The starting design is a 66-residue minibinder with two helices, directed at phosphoglycerate mutase from Bacillota. It has no well-defined position on the target in the prediction, so none of its contacts can be assigned. All structures and outcomes below are computed, and though plausible, they have not been checked by experiment.

Target sequence: MKLYIVRHGQTDYNIDNKVCGISDVELTSLGKQQAKMASEQLKDISLDMIFASPLQRAHETAKIINENHQLEIKIDSRIQEINFGKFEGIVNNEEFQYYKQNHGLHYPGGESLFQVVHRVYSFLEELENKYPDKNILVVCHGGIVRVIHSYFHDMTNEELMTWLPENCCIQSYEK

Starting binder sequence: SEAARNAERRRLGKEDDALEEQIIAIKGALIDDDEMSDGDRVAARRRVAELEREKQIVRNQIGALQ

Co-folded model of the target and the binder:
Amino acid sequence: MKLYIVRHGQTDYNIDNKVCGISDVELTSLGKQQAKMASEQLKDISLDMIFASPLQRAHETAKIINENHQLEIKIDSRIQEINFGKFEGIVNNEEFQYYKQNHGLHYPGGESLFQVVHRVYSFLEELENKYPDKNILVVCHGGIVRVIHSYFHDMTNEELMTWLPENCCIQSYEK
Amino acid sequence: SEAARNAERRRLGKEDDALEEQIIAIKGALIDDDEMSDGDRVAARRRVAELEREKQIVRNQIGALQ
Repeated sequence: MKLYIVRHGQTDYNIDNKVCGISDVELTSLGKQQAKMASEQLKDISLDMIFASPLQRAHETAKIINENHQLEIKIDSRIQEINFGKFEGIVNNEEFQYYKQNHGLHYPGGESLFQVVHRVYSFLEELENKYPDKNILVVCHGGIVRVIHSYFHDMTNEELMTWLPENCCIQSYEK
Repeated sequence: SEAARNAERRRLGKEDDALEEQIIAIKGALIDDDEMSDGDRVAARRRVAELEREKQIVRNQIGALQ
């Protein structure tokens, strides 16, 4: 299995430093341009399958990339962004950072990192078992990209909190 | 102050966006322009590297604002 991971294009919440989990915000004009560049970078890669988060910023990024591949985009809620609960749409602050640093805590009204790891690892194990010889694109989110990276590489606690590829930057993994 | 940090973050965010747009334009040309000379390709890749370094400096400044 060869896996290509793309974080969705820029949104207004990214510009405003707002916590963006399950809030269904749209791509900016620059976010669409980022997705177009990712589409050009992937156009000569023979993809077999495309998975996307149900959130519109990820699904729209996947649609733009798919212009050069014309595959079915498979929606999977296991790669949906973290539910940050009460922090959704609030400017990033010290209280949010406290919960982010304490992986066993649920964001109030949301998920814990352990719940997220469970659903993301379940998705990745299913891909490995069902599609061991396939080239797969996954379009998802910053919190999910970190969790996917942790499946393939050891990460310190600090790296898990701070490592984040740019919008529409392509990460690749092999098994 | 928090308001002052948010204002500076927005200013740096606009600078970061402008650098990203330039990088996208040059990378697009590297992909699409079959008539670009080898010298022009080297110069374009060098310019992208310069812009990426500038962008990293801006992103580090944003990170320092927390």

## Mutant 1: E21N

E21N, in helix 1, comes out behind the starting design in the prediction. The substitution shortens the side chain and removes its charge, but neither design settles reliably on the target, so contacts cannot explain the loss. The starting design remains the current lead.

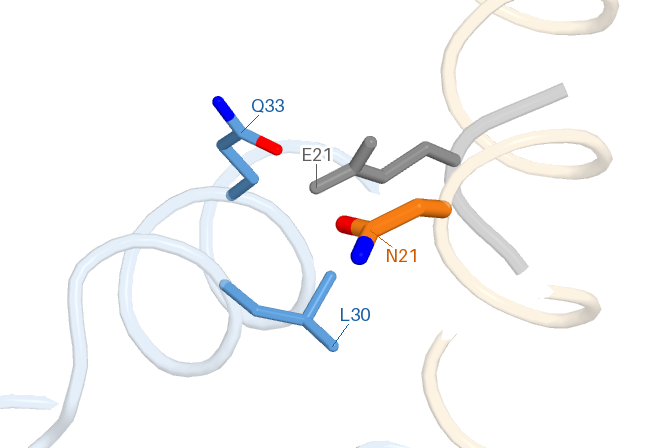
E21N near target Leu30 and Gln33, with the old side chain in gray, the new one in orange and target residues in blue. Only one of the repeated predictions is pictured each time, with dashes for its possible hydrogen bonds; a bond that most other predictions lack is treated as absent in the text.

## Mutant 2: D16H and D32H

D16H and D32H, both in helix 1, give a large predicted gain and are carried forward. The binder now takes a defined position: its His16 rests against target Glu166 and hydrogen-bonds to it, while its His32 grazes target Glu40. Removing negative charges near these glutamates may relieve repulsion, though neither substitution is tested alone.

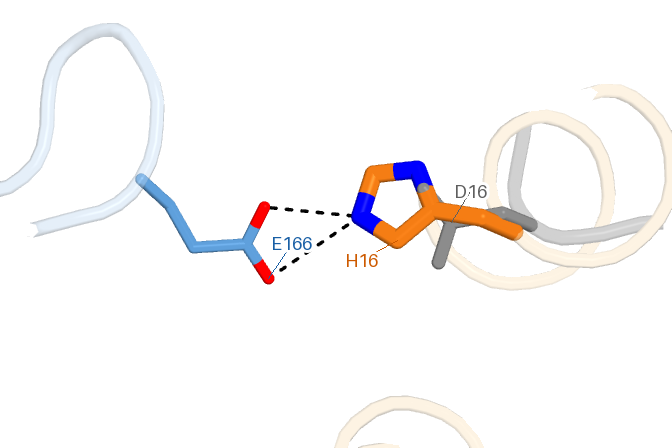
D16H beside target Glu166.

## Mutant 3: D17T and K55Y

D17T in helix 1 and K55Y in helix 2 are predicted to destabilize the complex greatly relative to the current lead. Binder Thr17 keeps the aspartate's hydrogen bond to target Gln10 and contact with Leu30. Binder Tyr55 still lies against target Glu166, but a hydrogen bond replaces the lysine's salt bridge, a plausible cost. Binder His16 and Ile31 also lose their packing against target Glu166 and Met37, respectively.

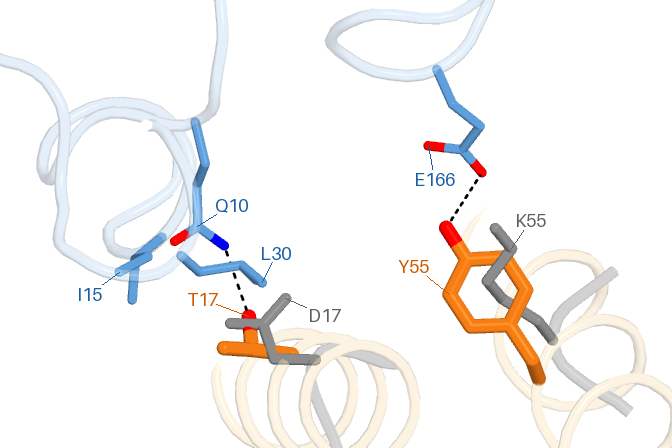
D17T and K55Y with target Gln10, Ile15, Leu30 and Glu166.

## Mutant 4: R9I

R9I, in helix 1, is expected to enhance affinity and joins the current lead. Both side chains lie against target Asn17, so the contacts offer no clear explanation; compact isoleucine may simply be easier to hold in place than flexible arginine. The gain comes despite binder Arg59 now approaching the like-charged target Arg7.

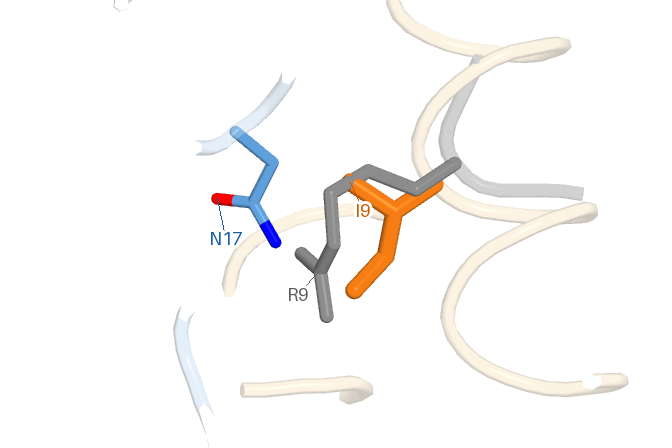
R9I beside target Asn17.

## Mutant 5: G13N and G63M

G13N in helix 1 and G63M in helix 2 leave the prediction about level, and the pair is not kept. Neither glycine has a lasting target contact. Binder Asn13 adds hydrogen bonds to the backbone of target Asn14 and Ile15, and binder Met63 leans on target Thr162, yet these additions bring no clear benefit.

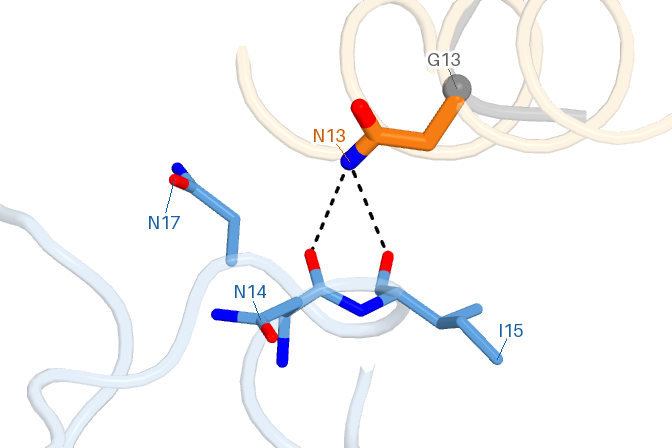
G13N with target Asn14, Ile15 and Asn17.

## Mutant 6: G13N and D17G

G13N and D17G, both in helix 1, come out ahead in the prediction, making this mutant the current lead. Binder Asn13 again bonds to the backbone of target Asn14 and Ile15, and now nestles against Ile15, as does binder Lys14. Binder Gly17 only brushes target Gln10 and Leu30, giving up the aspartate's hydrogen bond and packing.

Elsewhere in the binder, Glu21 gains a hydrogen bond to target Gln33, Arg59 is no longer near target Arg7, and His16 loses its packing against target Glu166. Since G13N brings no gain alongside G63M, removing the side chain at 17 may let the helix seat better, but D17G is never tested alone.

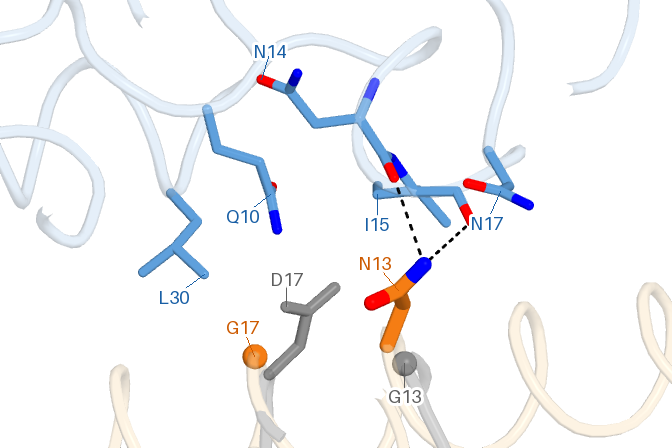
D17G and G13N with target Gln10, Asn14, Ile15, Asn17 and Leu30.

## Mutant 7: G63M

G63M alone, in helix 2, makes little predicted difference and is not adopted. Where glycine has no steady partner, methionine merely skims target Thr162, and binder Glu20 loses its packing against target Leu30. As in mutant 5, position 63 appears peripheral.

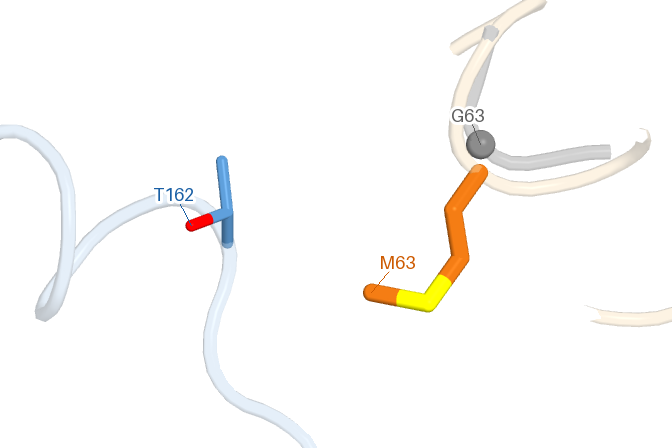
G63M near target Thr162.

## Mutant 8: N6S

With N6S in helix 1, expected affinity is essentially unchanged, and the current lead stands. Asparagine rests against target Val91, whereas the shorter serine scarcely reaches it, which suggests that this contact contributes little.

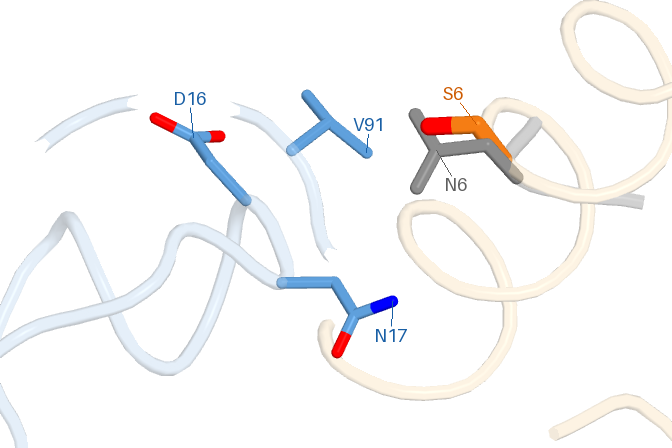
N6S with target Asp16, Asn17 and Val91.

## Mutant 9: I9T and I24Q

I9T and I24Q, both in helix 1, bring a large predicted loss. Binder Thr9 stays against target Asn17, but Gln24 trades the isoleucine's contacts with target Gln33 and Gln34 for one with Met37. Hydrogen bonds from binder Glu21 to target Gln33 and binder Gln66 to target Asn17 disappear. Losing nonpolar surface may loosen the fit at either position.

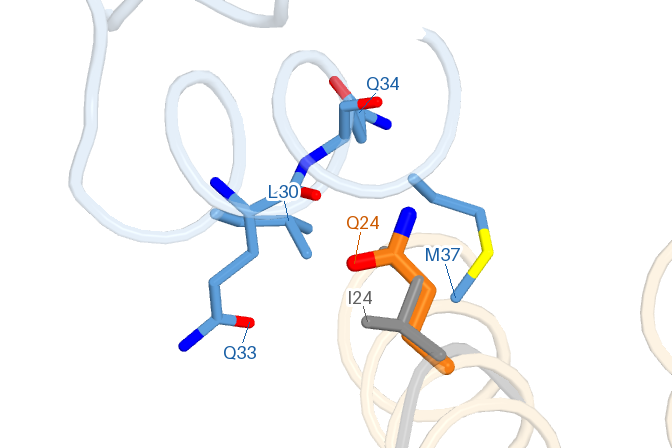
I24Q with target Leu30, Gln33, Gln34 and Met37.

## Mutant 10: K27Y

K27Y, in helix 1, is expected to reduce affinity. Lysine and tyrosine both lie against target Met37, so the contacts do not account for the result. The lysine's flexibility or positive charge may suit this site better than a rigid ring.

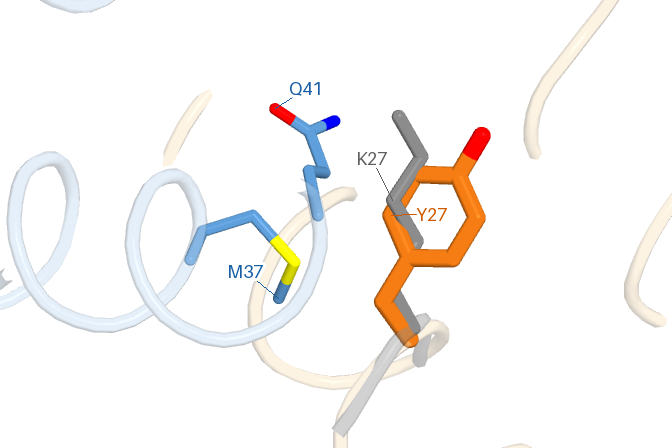
K27Y with target Met37 and Gln41.

## Mutant 11: E21K and K55T

E21K in helix 1 and K55T in helix 2 come out behind in the prediction. Binder Lys21 retains contact with target Leu30 but lacks the glutamate's hydrogen bond to Gln33. Binder Thr55, short and uncharged, hardly reaches target Glu166, and the salt bridge is gone. Either missing interaction could be responsible.

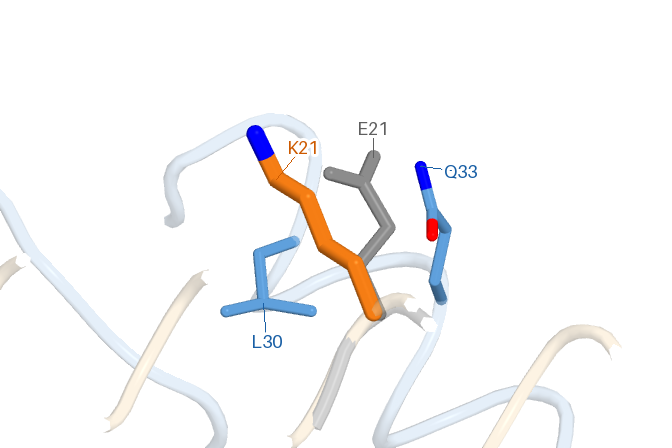
E21K with target Leu30 and Gln33.

## Mutant 12: E2G and I24R

E2G and I24R, both in helix 1, are predicted to destabilize the complex severely, leaving the binder without a reliable placement. In the current lead, Glu2 only grazes target Asn92, Asn93 and Glu94, while Ile24 sits against target Gln33 and Gln34. A long, charged residue at 24 seems the likelier cause, although glycine could also weaken the start of the helix.

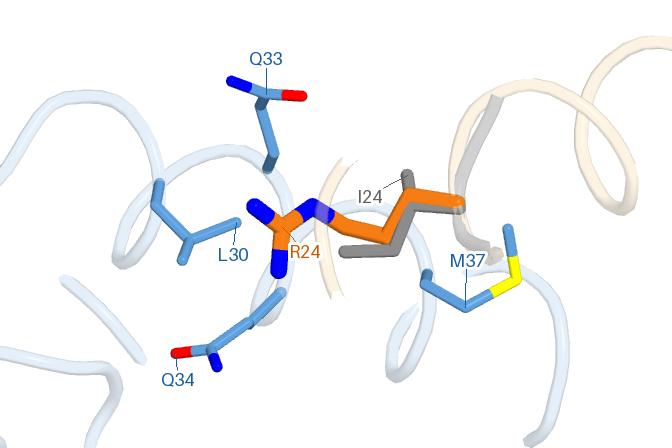
I24R, with the mutant overlaid on the current lead's pose, near target Leu30, Gln33, Gln34 and Met37.

## Mutant 13: E20V and I31M

E20V and I31M, both in helix 1, come out roughly even in the prediction and are not kept. Binder Val20 preserves the contacts with target Leu30 and Gln34, and binder Met31 those with target Met37 and Glu40. Valine removes a negative charge near target Glu166, and binder Lys55 gains packing against that residue, without a net benefit.

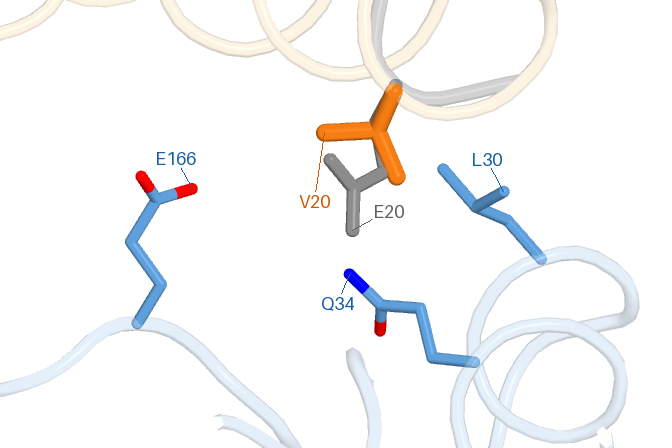
E20V with target Leu30, Gln34 and Glu166.

## Mutant 14: R10W and N13M

R10W and N13M, both in helix 1, are expected to reduce affinity sharply. Binder Trp10 lies against target Asp16 and hydrogen-bonds to its backbone, but cannot form the arginine's salt bridge. Binder Met13 shifts from target Ile15 to Asn17 and lacks the amide that bonds to the target backbone. Binder Asn6 and Lys14 lose their packing, and Glu21 its hydrogen bond. The pair probably disrupts a polar anchor, though their shares cannot be separated.

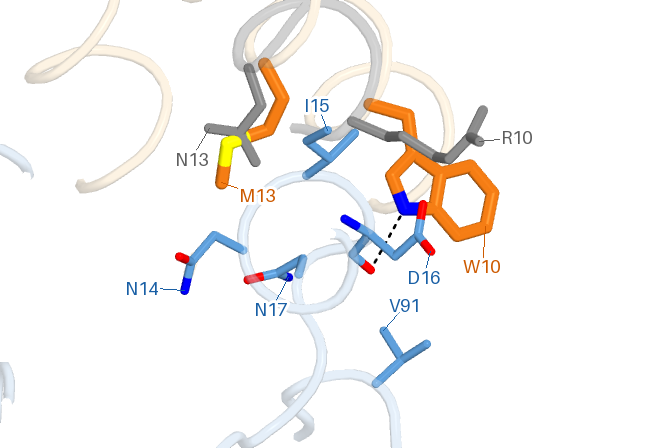
N13M and R10W with target Asn14, Ile15, Asp16, Asn17 and Val91.

## Mutant 15: E21Y and I24L

With E21Y and I24L in helix 1, the prediction hardly moves, so the current lead stays. Binder Tyr21 rests against target Gln33, replacing the glutamate's hydrogen bond there and its contact with Leu30. Binder Leu24 keeps target Gln33 and Gln34 and adds Met37. The extra packing may offset the lost bond.

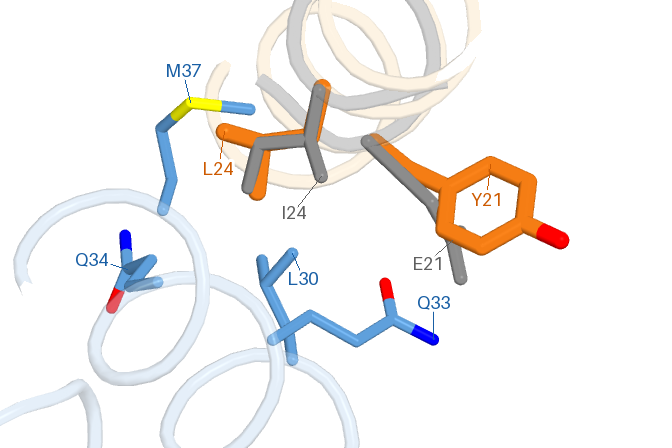
I24L and E21Y with target Leu30, Gln33, Gln34 and Met37.

## Mutant 16: E15Q

E15Q, in helix 1, is predicted to be about neutral and is not adopted. Neither glutamate nor glutamine makes a persistent target contact, which probably explains why the charge matters little.

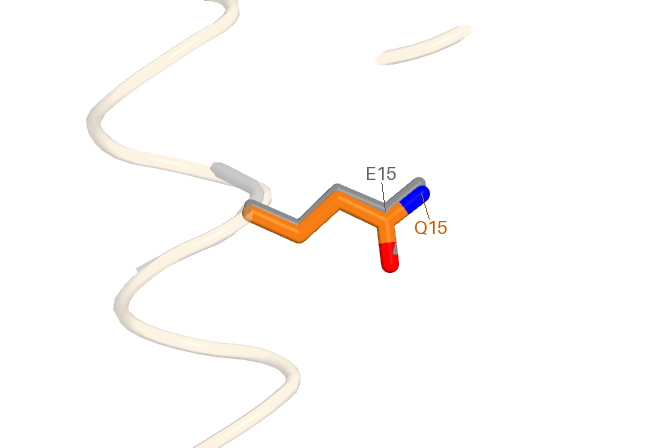
E15Q, with no target residue close enough to be drawn.

## Mutant 17: I9H and K27F

I9H and K27F, both in helix 1, come out far behind in the prediction. Binder His9 keeps contact with target Asn17 and adds a hydrogen bond, while binder Phe27 stays against target Met37. However, binder Gln66 and Arg59 lose their hydrogen bonds to target Asn17 and the Leu164 backbone, and binder Glu20 loses its packing against target Leu30. Histidine may compete with Gln66, and K27Y suggests that a ring at 27 carries its own cost.

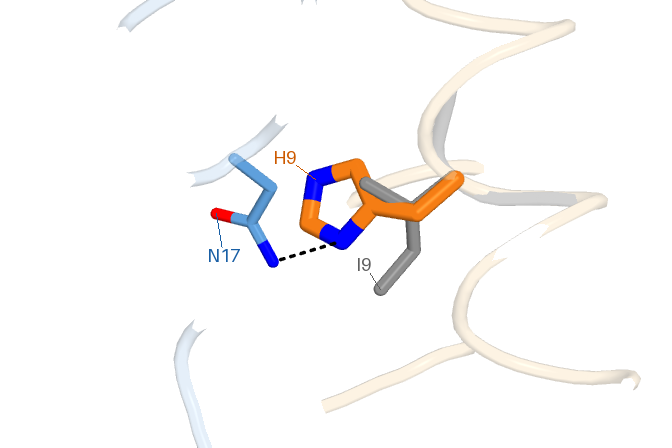
I9H beside target Asn17.

## Mutant 18: E20R and R59K

E20R in helix 1 and R59K in helix 2 produce a large predicted loss, and the binder can no longer be placed with confidence. In the current lead, Glu20 lies against target Leu30 and Gln34. Binder Arg59 rests against target Glu166, forms a salt bridge with it and hydrogen-bonds to the target Leu164 backbone. Lysine may be unable to bridge both partners, or arginine may crowd position 20.

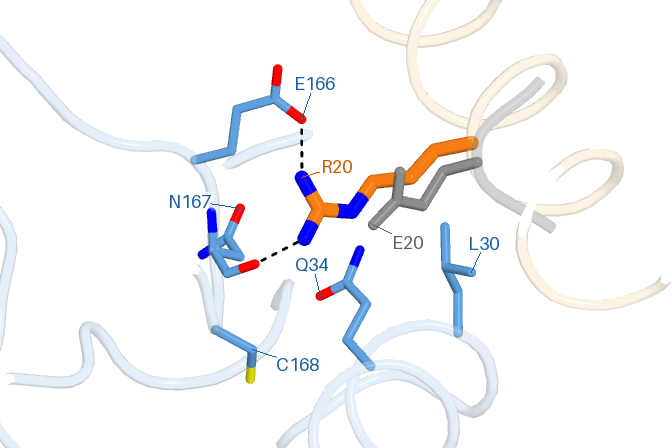
E20R with target Leu30, Gln34, Glu166, Asn167 and Cys168.

## The final design

Mutant 6 ranks best overall, carrying R9I, G13N, D16H, D17G and D32H. It comes out far ahead of the starting design in the prediction, with a confidently modelled interface.

Final binder sequence: SEAARNAEIRRLNKEHGALEEQIIAIKGALIHDDEMSDGDRVAARRRVAELEREKQIVRNQIGALQ

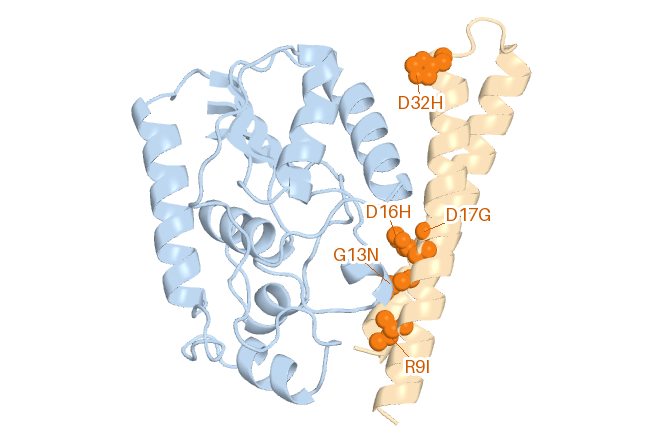
The whole final complex, with the target in pale blue, the binder in pale orange and side chains that differ from the start as orange spheres.

## What this target wants from a binder

The predictions favor a long helix that combines polar anchors with aliphatic packing. Near target Asn14 to Asn17, the binder uses Arg10 for a salt bridge, Asn13 for backbone hydrogen bonds, and Ile9 and Lys14 for packing. Glycine at 17 is favored in combination with Asn13.

Along the target helix from Leu30 to Glu40, binder positions 20, 21, 24, 27 and 31 carry the contact. Isoleucine or leucine appears to suit 24, and lysine is preferred to an aromatic ring at 27. Valine at 20, tyrosine at 21 and methionine at 31 are tolerated in the pairs tested.

Around target Glu166, the predictions favor hydrogen-bond donors and positive charge, supplied by binder His16, Lys55 and Arg59. They argue against aspartates at binder positions 16 and 32, polar or charged residues at 9 and 24, and giving up the salt bridge at 10 or 55, although most of this evidence comes from paired substitutions.